The binder covers a mostly helical surface of UPF0342 protein BT9727_0768 from Bacillus thuringiensis subsp. konkukian. Hydrophobic patches there lie among glutamines and glutamates, and a short loop extends the site.

Target sequence: MTKNIHDVAYELQKAIAENDDFKTLKESYAAVQADAASKNLFDEFRTMQLSLQQKMMQGQEITEEDNQQAQEVVVRIQQDAKITKLMETEQRLNVVIGDVNKIIMKPLEELYSAQQQA

Starting antibody Fv: VH: EVQLLESGGGLVQPGGSLRLSCAASGFDLLFYSMSWVRQAPGKGLEWVSSIWGYRGDTYYADSVKGRFTISRDNSKNTLYLQMNSLRAEDTAVYYCARDGLLLEEVLVGLAVWGQGTTVTVSS VL: QAVLTQPASLSASPGASASLTCTLRSGINVGKKSIYWYQQKPGSPPQYLLRYSSESKKQQGSGVPSRFSGSKDASANAGILLISGLQSEDEADYYCMIRQKMDFVFGGGTKLTVL

The two are predicted to dock like this:
Amino acid sequence: MTKNIHDVAYELQKAIAENDDFKTLKESYAAVQADAASKNLFDEFRTMQLSLQQKMMQGQEITEEDNQQAQEVVVRIQQDAKITKLMETEQRLNVVIGDVNKIIMKPLEELYSAQQQA
Amino acid sequence: EVQLLESGGGLVQPGGSLRLSCAASGFDLLFYSMSWVRQAPGKGLEWVSSIWGYRGDTYYADSVKGRFTISRDNSKNTLYLQMNSLRAEDTAVYYCARDGLLLEEVLVGLAVWGQGTTVTVSS
Amino acid sequence: QAVLTQPASLSASPGASASLTCTLRSGINVGKKSIYWYQQKPGSPPQYLLRYSSESKKQQGSGVPSRFSGSKDASANAGILLISGLQSEDEADYYCMIRQKMDFVFGGGTKLTVL
């Protein structure tokens, strides 16, 4: 019996949605969004990171003022339990997703590895 | 004390795979960007890969793109380098290094280094 | 053309000064780059020495003696590491580095011999 690849993919989607780290991520995200101070701080952090990344990608040097502003924001992030929980949960889920991707790509990796060894 | 300890090096045949680990202590990987830098025997330093920001954007040298994957596991405070389709020219000591971009002065590059782990790709 | 070019070797006497150059490729302006310097002794990982952008934008690495200093030569499009009062323990390989977007680029390294 040959399985339909799309049916199996939807089963995987269900497993991800039921994953404990995903459930924790949803709760952590909601907790941040519900607290105006935490929400504004997290938005500030994301905006700051994007701005620094764009400067670097454009070949611009990061200034001492950029550095001071970034450090100030990060210190406040570290003191916010809701945001640090969200960030930690996101990282745990990224590990899970990364593991799934390795499993999915295994047949292609094996095919190309066997070809090189021949 | 801030420390980085690489492991997972060894002897592998061309076309093989190896996963390097870099265990971090004294700081939280979530708040730092991290890099792998390698050094072939008797040669200079070559940047290999970096993982940047809390979302984990990844960057690779052209010589390793498509073959190497950098990742991290915050619950183990460990950085990884998955190396596939290895070639003789990948033979080197591999160092992990901490970039201070998120938490320290963004202008302090690669200030903390591990001791290195040796990868030898040979028949 | 290499992005960063360093002379392969340099010799100097104890107590003298050594000037190590790091020349940037045409099209990259040294005036717009922070130059990072690293020391590596045999069998050891690299150690961060200092960063130099300008006299007002520089940073000495933790525990690095003040006899190590950075500068730039705009006419040569080069960063410079100056080591004054050379000691025998300064014999090492020295690398320069720049950030290029999200990448790091190292020079080929200079082996400093103290005779």

All structures and binding effects here are inferred by computation, not observed in experiments. Binder residues carry HC (heavy chain) or LC (light chain), and all others belong to the target. Numbering runs sequentially along each chain.

At the start, HC Phe31 rests on target Val74, Ile77, Gln78 and Met87, while HC Trp52, HC Asp57 and HC Tyr59 gather around Gln53. The light chain reaches Met56, Met57, Glu61 and Glu64. Each step is made from, and compared with, the best design so far, called the baseline.

## Step 1: HC 53 and 105

HC Gly53→Val with HC Glu105→Lys is expected to help greatly. HC Val53 keeps the glycine's light touch on target Gln49 and also grazes Gln91. HC Lys105 brushes Asn67, Gln68 and Gln71, where the glutamate had no stable partner. The binder shifts, and HC Trp52 now hydrogen-bonds to Gln49.

Lysine may suit the acidic region around Glu64 better than glutamate does, but neither swap can be credited alone. Both enter the baseline.

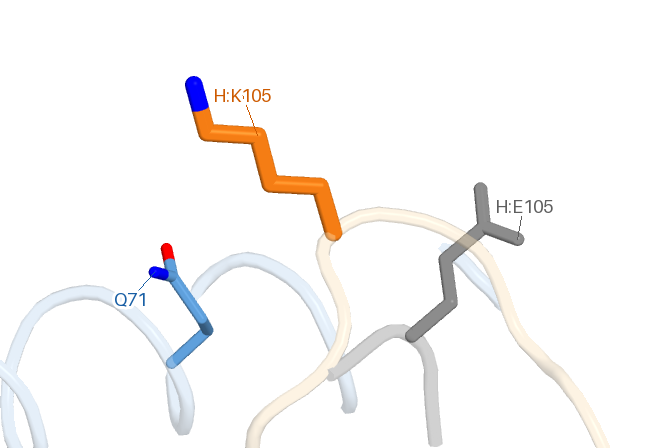
HC Glu105→Lys near target Gln71, with the old side chain in gray, the new in orange and the target in blue. Dashes in these pictures mark polar contacts in a single prediction; the discussion ignores those that don't recur across predictions.

## Step 2: HC 55 and 106

Pairing HC Arg55→Gly with HC Val106→Ile is expected to hurt badly. Glycine keeps the backbone hydrogen bond to target Asn94 and removes a positive charge near Arg46, while either residue at HC 106 only skims Asn67. These local contacts do not explain the loss.

Elsewhere, the hydrogen bond from HC Trp52 to Gln49 and a salt bridge from LC Lys33 to Glu61 disappear. Glycine may make CDR-H2 too flexible. The baseline stands.

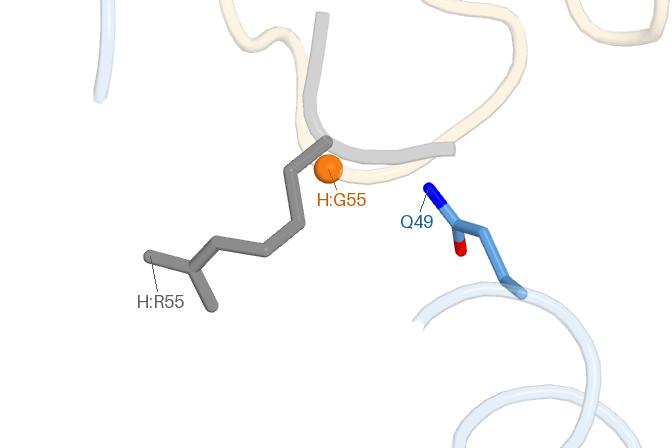
HC Arg55→Gly, shown with target Gln49.

## Step 3: HC 103 and LC 103

HC Leu103→Asp and LC Asp103→Arg together are expected to make little difference. The HC swap trades packing on target Val74 for a faint contact with Gln71, and neither LC residue engages the target consistently. HC Phe31 picks up Val74, which may compensate. Neither swap is kept.

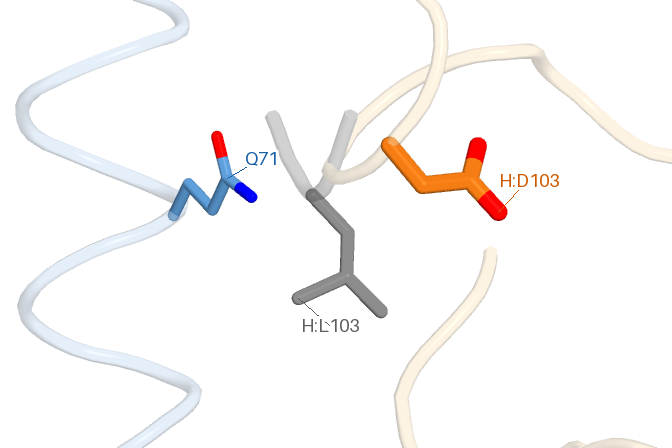
HC Leu103→Asp beside target Gln71.

## Step 4: HC 53 and 55

The swaps HC Val53→Arg and HC Arg55→Gly are expected to hurt severely. Beforehand, HC Val53 sits close to target Gln49 and Gln91, and HC Arg55 has a backbone hydrogen bond with Asn94. Afterward the binder cannot be placed reliably, so its contacts are unknown. Arginine may crowd the site, though the glycine also featured in the loss at step 2. The baseline is unchanged.

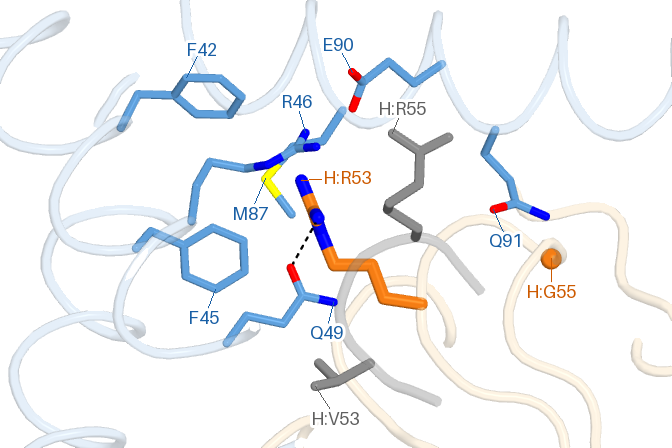
HC Val53→Arg and HC Arg55→Gly, with target residues including Phe45, Arg46, Gln49 and Gln91.

## Step 5: HC 103, 106 and 108

Combining HC Leu103→Asp, HC Val106→Ile and HC Val108→Phe is expected to help. HC Phe108 lies against target Met56, whereas the valine had no lasting contact. HC Asp103 leaves Val74 to graze Asn67 and Gln71, and HC Ile106 drifts off Asn67. Meanwhile HC Phe31 gains Phe45 and Val74.

Aromatic rings pack well against methionine, making HC Phe108 a plausible contributor, although it is not tested alone. All three swaps carry forward.

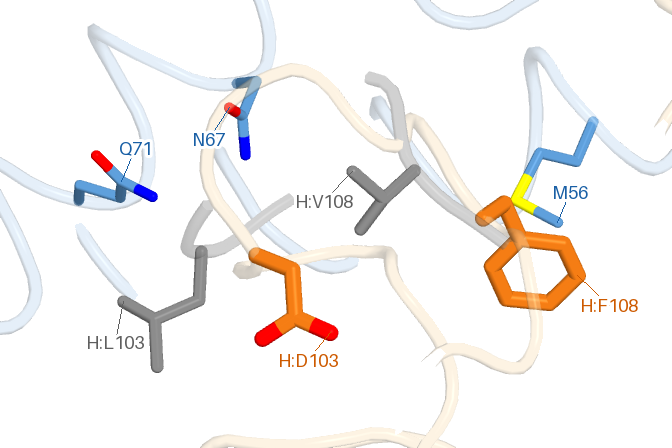
HC Leu103→Asp and HC Val108→Phe with target Met56, Asn67 and Gln71.

## Step 6: HC 33 and 34

HC Ser33→Met plus HC Met34→Ile is expected to hurt a great deal. HC Met33 settles on target Met56, a contact the serine lacked, while HC 34 stays out of the interface. However, HC Trp52 loses its hydrogen bond to Gln49 and its packing on Leu52, and HC Tyr54 leaves Phe42.

HC 34 usually points into the antibody core, where a branched isoleucine could disturb the neighbouring loops. The pair is dropped.

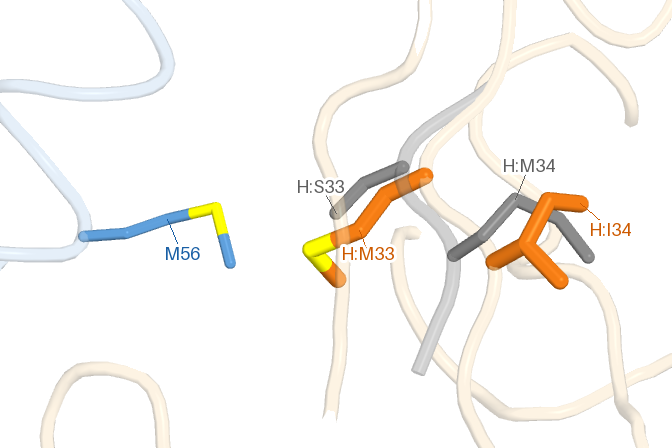
HC Ser33→Met and HC Met34→Ile with target Met56.

## Step 7: HC 53 and 105

Introducing HC Val53→Tyr and HC Lys105→Ser is expected to hurt. Tyrosine presses against target Phe45 and Gln49, which valine only grazed. Serine, though, gives up the lysine's packing on Glu64 and its backbone hydrogen bond to Asn67. That loss may outweigh the added packing, or the larger ring may strain its loop. The baseline stays.

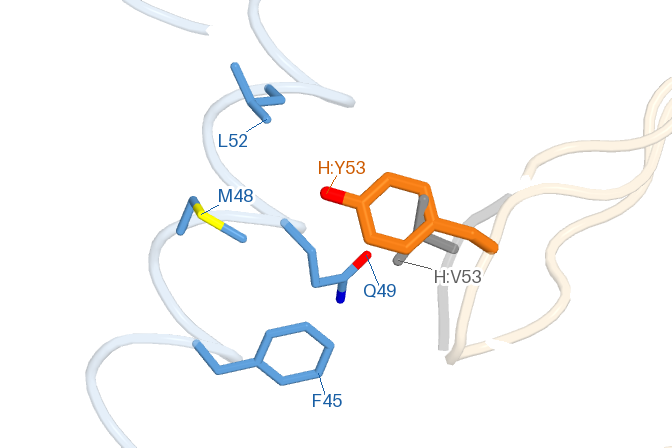
HC Val53→Tyr among target Phe45, Met48, Gln49 and Leu52.

## Step 8: HC 33 and LC 103

With LC Asp103→Arg as its partner, HC Ser33→Met is expected to help slightly. The methionine adds a glancing contact with target Met56, while LC 103 still has no regular partner. HC Trp52 and HC Arg55 gain packing on Gln49, and HC Arg55 hydrogen-bonds to Gln53.

Since HC Met33 is tolerated here, HC Ile34 becomes the likelier culprit in step 6. Both of the present swaps join the baseline.

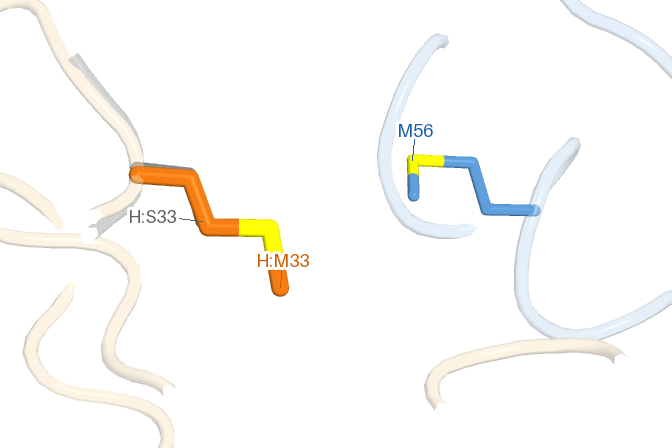
HC Ser33→Met next to target Met56.

## Step 9: HC 31 and LC 99

HC Phe31→Leu alongside LC Arg99→Leu is expected to hurt. HC Leu31 meets the same target residues as the ring did: Phe45, Val74, Ile77, Gln78 and Met87. LC Leu99 still rests on Met56 but cannot make the arginine's hydrogen bonds to the backbone of Met56 and Gln60, and the binder shifts.

Losing that polar anchor is a plausible cause, though the smaller HC side chain may also fill its patch less well. Neither swap is retained.

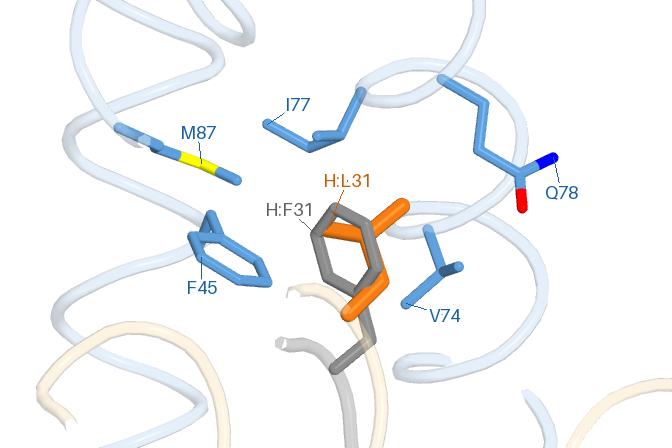
HC Phe31→Leu against target Phe45, Val74, Ile77, Gln78 and Met87.

## Step 10: HC 31 and 59

Together, HC Phe31→Leu and HC Tyr59→Leu are expected to hurt sharply. HC Leu31 again keeps its partners, but HC Leu59 has no hydroxyl to bond with target Gln53 and falls out of contact. HC Trp52 also loses packing on Gln49 and Met56, which suggests that the tyrosine may support neighbouring contacts too. The baseline holds.

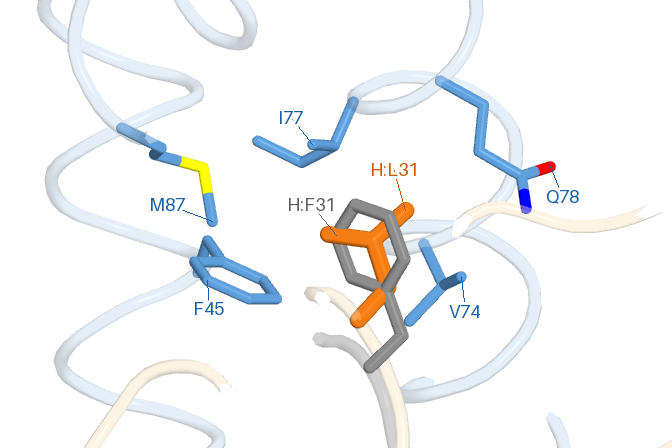
HC Phe31→Leu with target residues including Phe45, Val74 and Met87.

## Step 11: HC 31 and 52

The pair HC Phe31→Thr and HC Trp52→Ser is expected to hurt greatly. In the baseline, the phenylalanine covers the patch around target Ile77, and the tryptophan spans Gln49, Gln53 and Met56. The variant yields no trustworthy binding arrangement. Small polar side chains probably cannot replace so much buried surface, and both swaps are discarded.

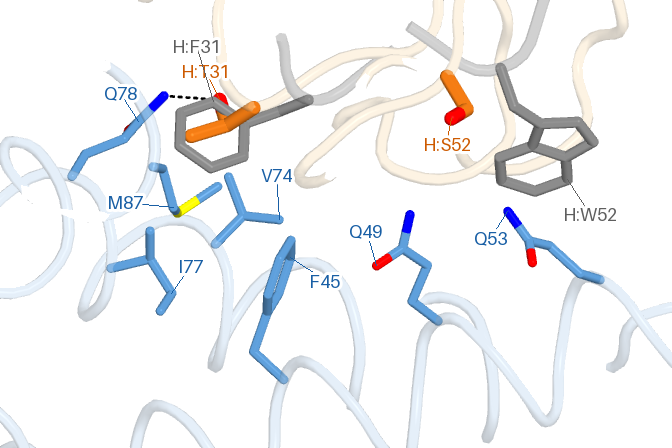
HC Phe31→Thr and HC Trp52→Ser, with target residues including Phe45, Gln49, Gln53 and Ile77.

## Step 12: HC 53, 55 and 57

HC Val53→Arg, HC Arg55→Gly and HC Asp57→Asn are jointly expected to hurt severely. In the baseline, HC Val53 skims target Gln91, while HC Arg55 and HC Asp57 both hydrogen-bond to Gln53. The new placement is too uncertain to interpret. As the first two swaps had the same result in step 4, this says little about asparagine except that it offers no rescue. Nothing carries forward.

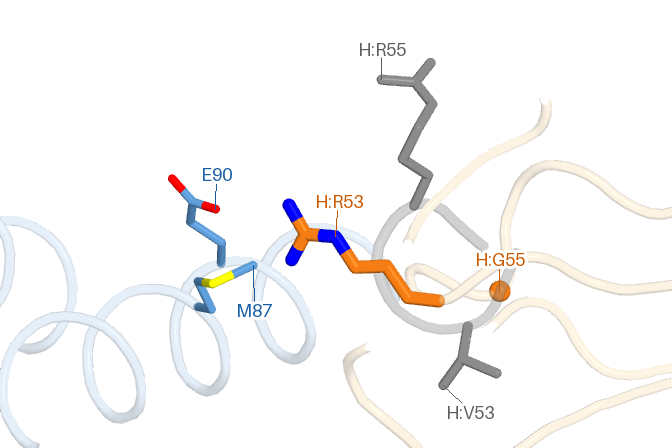
HC Arg55→Gly and HC Val53→Arg with target Met87 and Glu90.

## Step 13: HC 52 and 101

Making HC Trp52→Val and HC Leu101→Ser is expected to hurt badly. These remove the ring lying across target Gln49, Gln53 and Met56, and the leucine resting on Asn67 and Ala70. No dependable complex emerges, perhaps because two loops lose packing at once. The baseline remains.

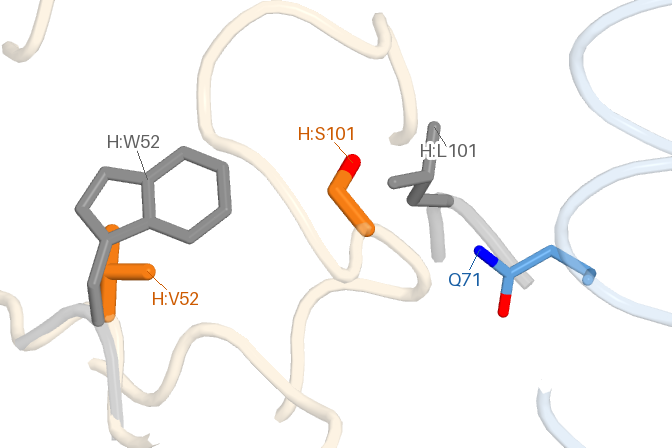
HC Leu101→Ser and HC Trp52→Val, shown with target Gln71.

## Step 14: HC 52 and 103

HC Trp52→Leu combined with HC Asp103→Pro is expected to hurt a great deal. The aspartate only brushes target Asn67, whereas the tryptophan packs broadly around Gln53. The variant's position is unresolved. Proline could distort CDR-H3, but the parallel with steps 11 and 13 points to the missing tryptophan. Both swaps are set aside.

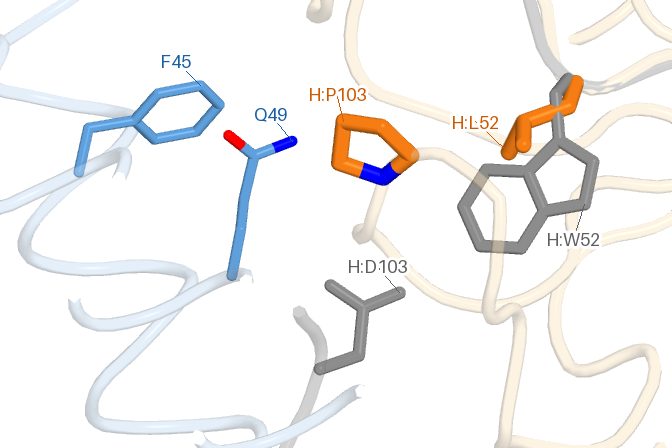
HC Trp52→Leu and HC Asp103→Pro with target Phe45 and Gln49.

## Step 15: HC 31, HC 57 and LC 99

As a group, HC Phe31→Leu, HC Asp57→Lys and LC Arg99→Leu are expected to hurt. HC Leu31 retains its patch, HC Lys57 touches target Gln53 without the aspartate's hydrogen bond, and LC Leu99 forfeits the bonds to the Met56 and Gln60 backbone. The binder shifts. The result resembles step 9, so no clear extra cost can be assigned to the lysine. The baseline is kept.

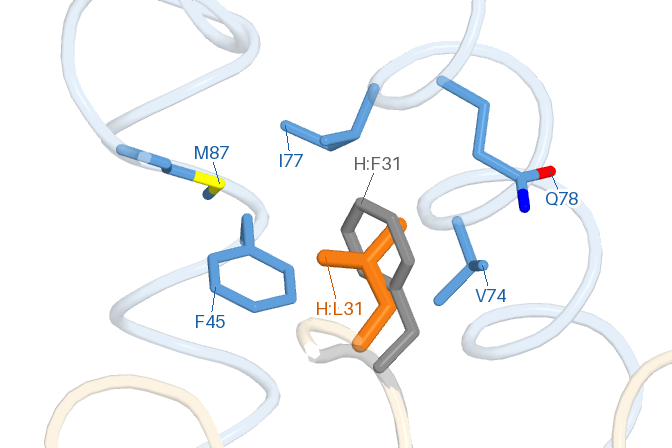
HC Phe31→Leu beside target Phe45, Val74, Ile77, Gln78 and Met87.

## What this target wants

The best design is the baseline from step 8. It carries HC Ser33→Met, HC Gly53→Val, HC Leu103→Asp, HC Glu105→Lys, HC Val106→Ile, HC Val108→Phe and LC Asp103→Arg. It is predicted to bind far better than the start, with moderate confidence in the modelled interface.

Final sequence: VH: EVQLLESGGGLVQPGGSLRLSCAASGFDLLFYMMSWVRQAPGKGLEWVSSIWVYRGDTYYADSVKGRFTISRDNSKNTLYLQMNSLRAEDTAVYYCARDGLLDEKILFGLAVWGQGTTVTVSS VL: QAVLTQPASLSASPGASASLTCTLRSGINVGKKSIYWYQQKPGSPPQYLLRYSSESKKQQGSGVPSRFSGSKDASANAGILLISGLQSEDEADYYCMIRQKMRFVFGGGTKLTVL

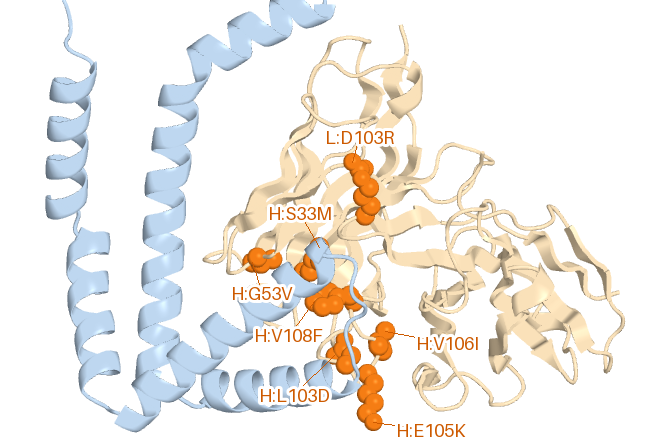
The final complex, with the target in pale blue, the binder in pale orange and the changed side chains as orange spheres.

The predictions favor aromatic side chains at the main packing sites: HC Phe31 on the patch around target Ile77, HC Trp52 across Gln49, Gln53 and Met56, and HC Phe108 on Met56 and Ile62. HC Tyr54, never varied, adds contacts with Phe45, Met87 and Glu90.

They also favor polar partners around that packing. HC Arg55, HC Asp57 and HC Tyr59 hydrogen-bond to Gln53, LC Arg99 holds the backbone of Met56 and Gln60, and HC Lys105 and LC Arg51 meet the acidic Glu64. A compact valine appears to suit HC 53.

The predictions argue against shrinking HC Trp52, placing glycine at HC 55 or isoleucine at HC 34, and trading hydrogen-bonding side chains for leucine. Because every step combines swaps, each of these preferences remains an inference.